The starting design is an 87-residue minibinder against a DUF3303 domain-containing protein from Desulfobotulus. All structures and binding outcomes here are computed predictions, not laboratory measurements.

Target: MQNIEIIRICAFNEASREEAVIKAREVIETCHNGGEGVAIWTSTDQSTDMLILLKRKGDIPIKSYSMEGLQIADYFSRFGWISHSLWQDIAPMEEKTSG

Starting design: MSALEELEALARRGDVPADELRAVLARAEAEGVRVLSHSELAPGPYQVVPLEADDGTRLFALRATRRTPAGEERTVTFYVGPRFLFQ

Here is the predicted structure of the unmutated complex.
């Protein structure tokens, strides 16, 4: 069962999103141990919006925010408005194998 | 009453006025609670949400609704908590 954190950035403008993307790529390149399971998505219909997705390892409490996620969300607030949320992949134990 | 207890109490309310929130945050800093949110706190109501870091440390999110230039609503989050969480 997989859990992720989603950090949504609504940048102040397109240039700020561009800067945020560059910085997010640097985070991926420099965070080998914590960088696996990091994805960057840009919105195709809202040119100021992007996502940083953090996959979690191990059995971290479902409602807990990672320290890495909090640091990223705090740092990226310089580029715009931040929304930080926790998500769980829903996988029924037995029923989905019959389809 | 400590600033952390005040934040817990505010978390049980709905929207909190910005001036009341600023007063509590100022006391938190004066009492040695680390405040790490980068705040240009605009006027308007905030929701105070208790959070937990993965090491068990308690902190708070301050959430507000803002409109983008395109007129869309977004939830905006600011953090209040121990400085070591943000190193």

The binder's third strand runs alongside a target strand, with T77 making backbone hydrogen bonds to target I82. Binder E52 and D54 bond similarly to Y65 in a target loop. Binder R66, R74 and V76 gather around target W81, while binder L59, Y79, L85 and F86 cover the target helix carrying M67, L70 and D74.

## Trial 1

As modelled, V to L at position 76 with L to T at position 85 is a large loss for binding. Binder V76 had rested on target W81, and L85 on target M67. The variant has no reliable placement, so the contacts cannot show whether extra bulk at 76 or a smaller, polar residue at 85 is responsible.

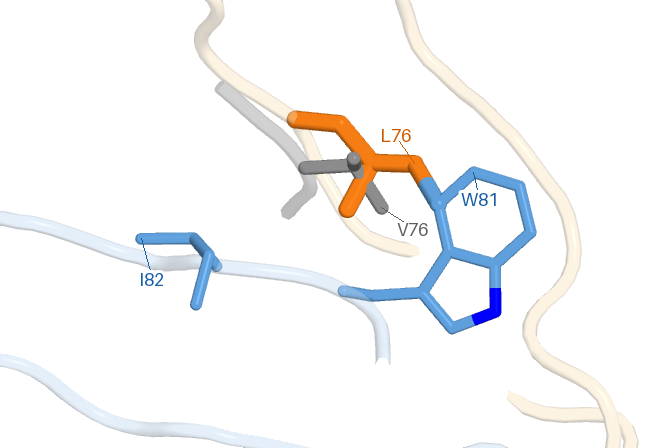
V to L at position 76 beside target W81 and I82, with the old side chain gray, the new one orange and target residues blue. Each close-up shows one of several predicted models, with close polar atoms joined by dashes; only those that persist from model to model count as bonds in the text.

## Trial 2

The variant with L to M at position 36 and Y to H at position 79 is predicted to bind more strongly. In a binder loop, L36 only grazed target D74, whereas the longer, flexible methionine lies against target A73, D74 and S77. Binder H79 keeps tyrosine's contact with target L70 and hydrogen bond to H84, and trades A73 for packing on Y65 and H84. Fuller coverage of the helix may explain the gain. Both edits carry forward.

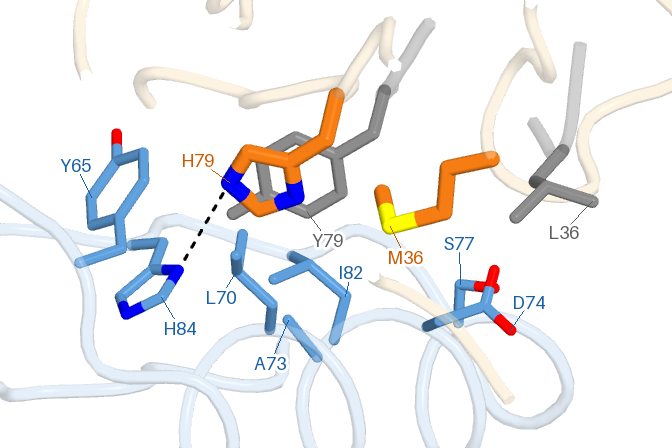
L to M at position 36 and Y to H at position 79, with target Y65, L70, A73, D74, S77 and H84.

## Trial 3

Per the model, M to R at position 36 with R to Y at position 66 severely impairs recognition of the target. Binder M36 had lain on the target helix, and R66, in the second strand, on target W81. No dependable complex emerges, leaving the cause unresolved.

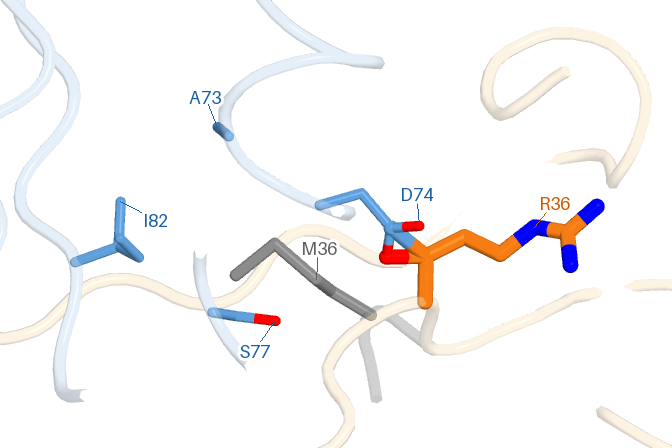
M to R at position 36, near target A73, D74 and S77.

## Trial 4

With A to R at position 53 and T to I at position 77, predicted affinity falls far below the best design so far. Binder A53 sat just within reach of target S64, Y65, M67 and L70, where arginine may not fit. Isoleucine lacks the hydroxyl with which binder T77 could bond to the target H84 backbone. Both explanations are tentative, since the variant's position is uncertain.

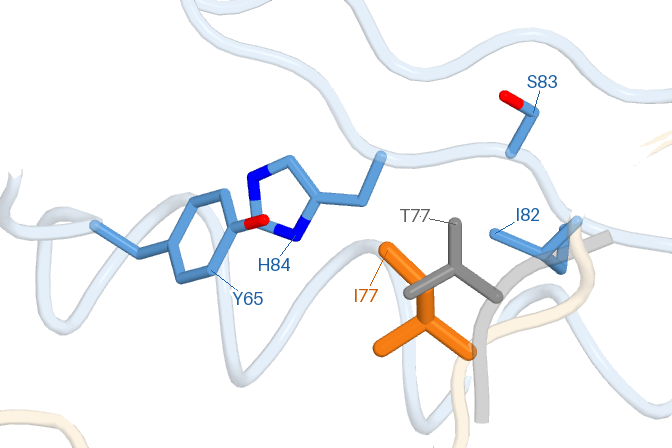
T to I at position 77, near target I82, S83 and H84.

## Trial 5

D to R at position 54 with F to W at position 86 is expected to be a major setback. Binder D54 had adjoined target Y65 and S66, and F86 had covered target L70 and D74. One edit reverses a charge and the other enlarges a ring, but without a trustworthy pose neither can be blamed.

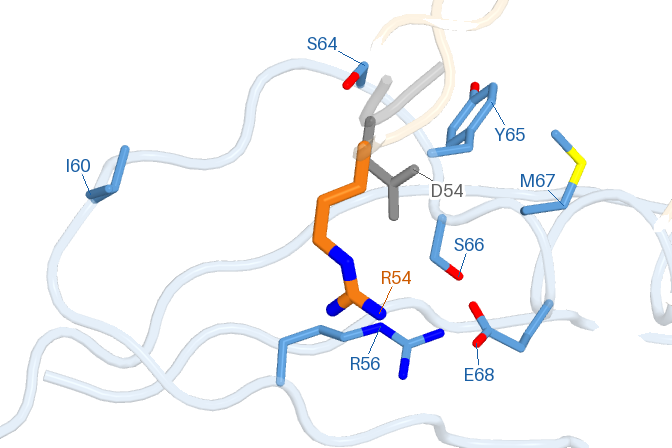
D to R at position 54, with target R56, S64, Y65 and S66.

## Trial 6

In the prediction, L to Q at position 85 with F to A at position 86 is a heavy loss for binding. The binder's tail had covered target M67, L70 and D74, and neither replacement keeps a stable contact. The helix appears to need large hydrophobic partners here.

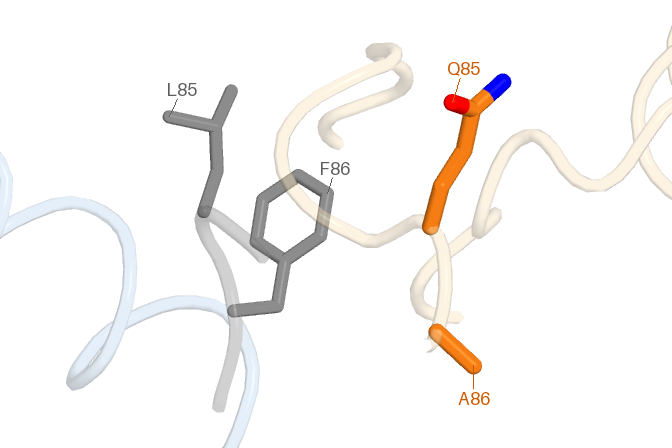
L to Q at position 85 and F to A at position 86, with the old binder overlaid on the new pose and no target residue close enough to draw.

## Trial 7

The variant with D to E at position 54 and E to Q at position 72 is predicted to bind about as strongly as the best design so far. Binder E54 retains the bond to target Y65 and reaches further, touching I60 and M67 and bonding to the M67 backbone. Binder Q72, like the glutamate, bonds to target Q46. Losing binder H79's bond to target H84 may offset the additions. Neither edit is kept.

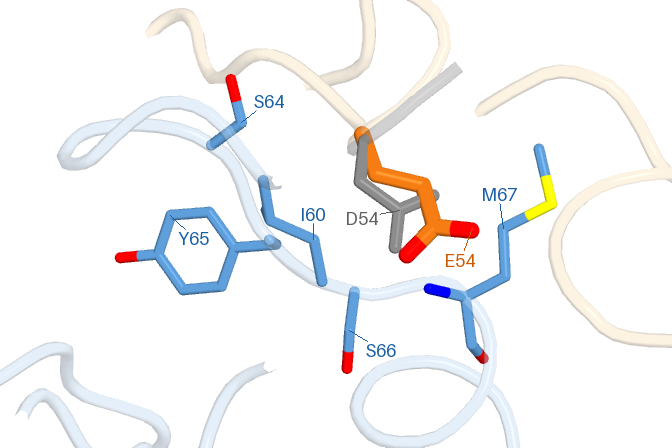
D to E at position 54, with target I60, Y65, S66 and M67.

## Trial 8

Per the model, R to K at position 66 with L to A at position 85 greatly weakens recognition. Binder K66 still leans on target W81, but A85 gives up leucine's packing on target M67. Binder F86 moves from target L70 and D74 to V27 and Q71, suggesting that L85 helps seat the tail.

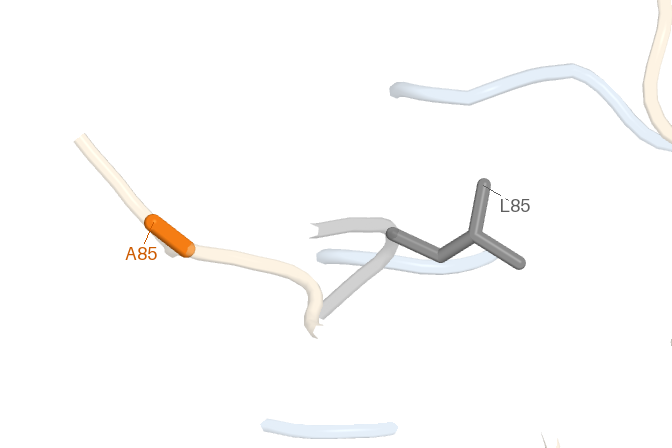
L to A at position 85, with the old binder overlaid on the new pose and no target residue near enough to show.

## Trial 9

With R to H at position 34 and T to Q at position 77, predicted affinity improves. In a binder loop, H34 replaces arginine's salt bridge to target D74 with a hydrogen bond and close packing. Binder Q77 keeps the pairing with target I82 and the contact with S83 and H84, though not threonine's bond to the H84 backbone. These exchanges do not clearly explain the gain. Both edits carry forward.

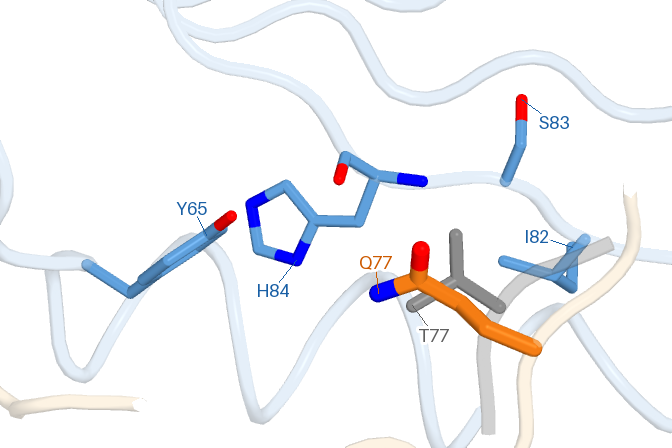
T to Q at position 77, beside target I82, S83 and H84.

## Trial 10

T to V at position 68 with H to M at position 79 is expected to be a setback. Binder V68, in the second strand, settles on target C10, which threonine only brushed. Binder M79 keeps histidine's contacts with target L70 and H84 and adds Y65. Added contact does not account for a decline, although position 79 may prefer a ring.

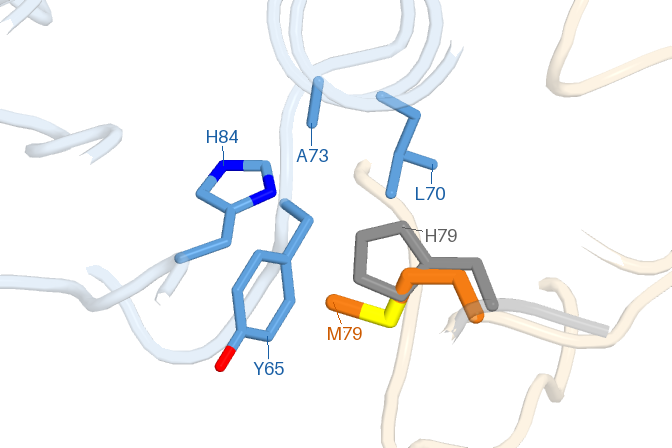
H to M at position 79, with target Y65, L70 and H84.

## Trial 11

As computed, M to R at position 36 with H to S at position 79 costs a great deal of binding. Binder R36 swaps methionine's packing for a hydrogen bond to target S77 and brings its positive charge near target R78. Binder S79 hardly reaches target L70 and leaves H84. Repulsion and lost packing could both contribute.

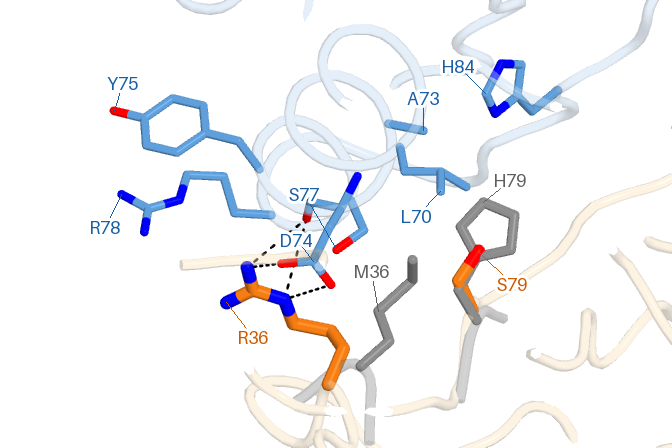
M to R at position 36 and H to S at position 79, with target L70, S77, R78 and H84.

## Trial 12

The variant with M to L at position 36 and Q to A at position 77 is predicted to bind much less strongly. Binder L36 touches target S77 but loses A73 and D74. Binder A77 retains the backbone pairing with target I82 but no longer covers S83 and H84. Both positions seem to benefit from reach.

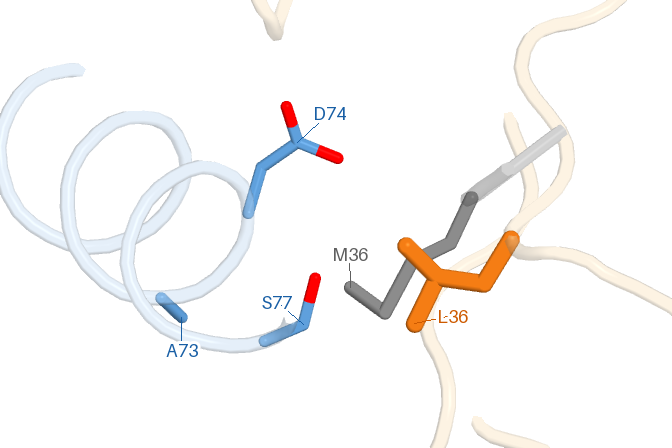
M to L at position 36, near target A73, D74 and S77.

## Trial 13

Per the model, Q to T at position 77 with F to L at position 86 badly impairs recognition. Binder T77 still pairs with target I82 but loses S83 and H84. Binder L86 leaves target L70 and D74 and merely skims Q71, while L85 slips off target M67. Since threonine served at 77 in earlier designs, the missing phenylalanine is the likelier cause.

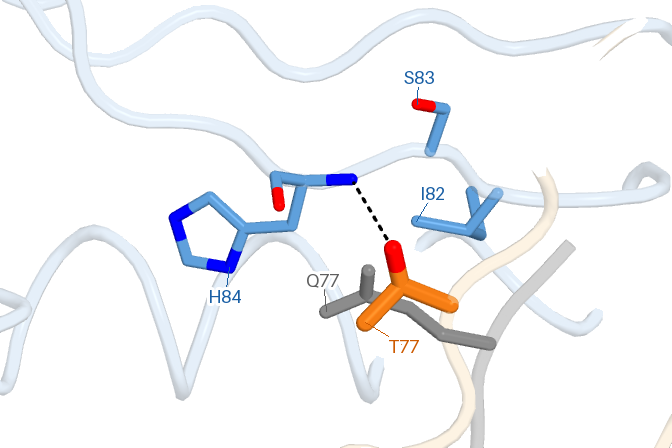
Q to T at position 77, beside target I82, S83 and H84.

## Trial 14

With E to K at position 52 and D to L at position 54, predicted affinity diminishes. Both binder positions keep their backbone bonds to target Y65. However, leucine cannot make the salt bridge to target R56 or the hydrogen bond to S64 that D54 makes in the best design so far. That loss may matter, as may the charge reversal at 52.

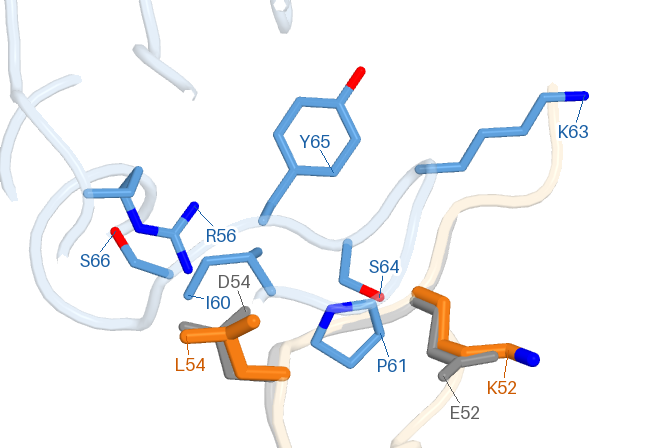
E to K at position 52 and D to L at position 54, with target R56, S64, Y65 and S66.

## Trial 15

D to E at position 54 with E to R at position 72 is expected to be an improvement. Binder E54 gives up target R56 and S64 but gains I60, M67 and a bond to the M67 backbone. Binder R72 exchanges a hydrogen bond to target Q46 for packing there and a salt bridge with D45. Nearby, binder P69 settles on target F12 and T48. E54 brought no net gain alongside Q72 in trial 7, which hints that the positive charge helps, though the backgrounds differ. Both edits carry forward.

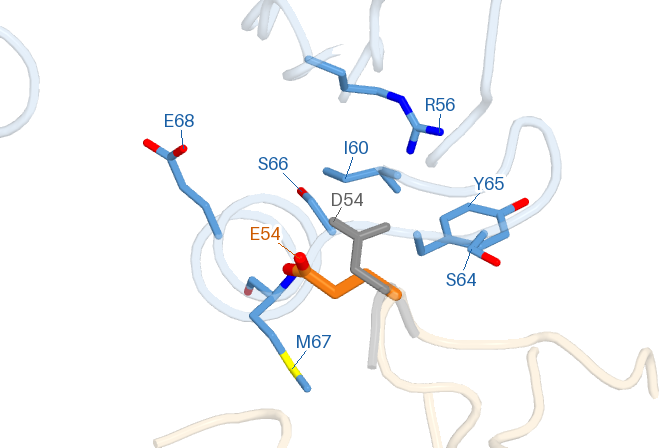
D to E at position 54, with target R56, I60, S66 and M67.

## Trial 16

As modelled, H to L at position 34 with R to M at position 74 is a large loss for binding. Binder L34 loses histidine's hold on target D74. Binder M74 removes a like-charge pairing with target R8 and packs more widely, including on C10 and W81, but forfeits the salt bridge to D49 and hydrogen bond to Q46. The lost polar contacts apparently outweigh the new packing.

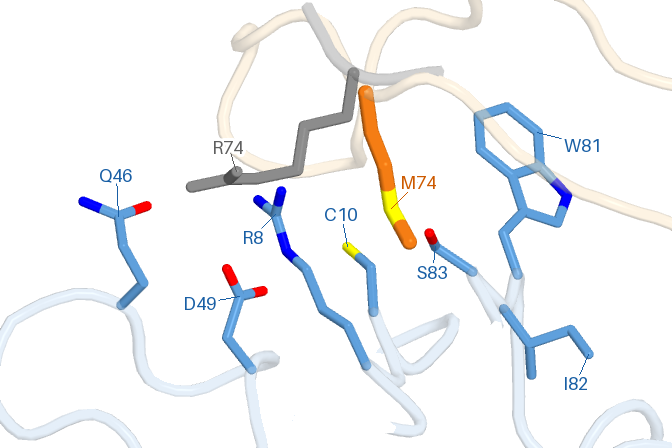
R to M at position 74, with target R8, C10, Q46, D49 and W81.

## What the target wants

The best design overall comes from trial 15 and is predicted to bind far better than the start, with a confidently modelled interface. It carries H34, M36, E54, R72, Q77 and H79.

Final design: MSALEELEALARRGDVPADELRAVLARAEAEGVHVMSHSELAPGPYQVVPLEAEDGTRLFALRATRRTPAGRERTVQFHVGPRFLFQ

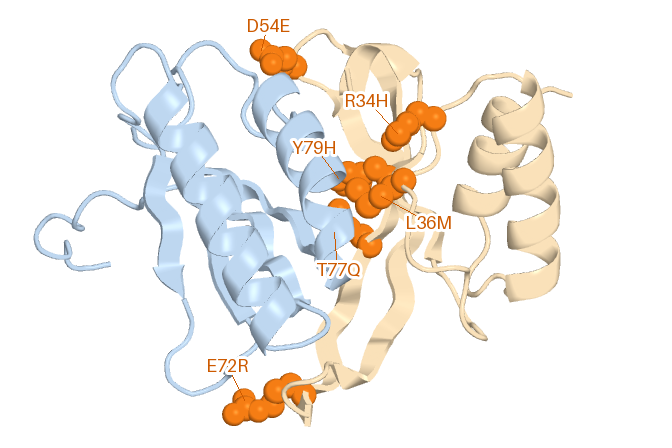
The final complex, with the target pale blue, the binder pale orange and side chains differing from the start as orange spheres.

Because edits came in pairs, individual preferences are inferences. The predictions favor backbone pairing from binder positions 52 and 54 to target Y65, and from 77 to target I82, with an acidic side chain at 54 and glutamine at 77. Along the target helix they favor binder M36, L85 and F86 for hydrophobic cover, a ring at 79, and histidine at 34 facing target D74. Arginines at binder 72 and 74 complement target D45 and D49, while binder R66 and V76 cover target W81.

The predictions discourage shrinking binder residue 79, replacing L85 or F86, placing arginine at 36 near target R78, and trading the polar groups at 34, 54 or 74 for hydrophobic ones, even when that adds packing.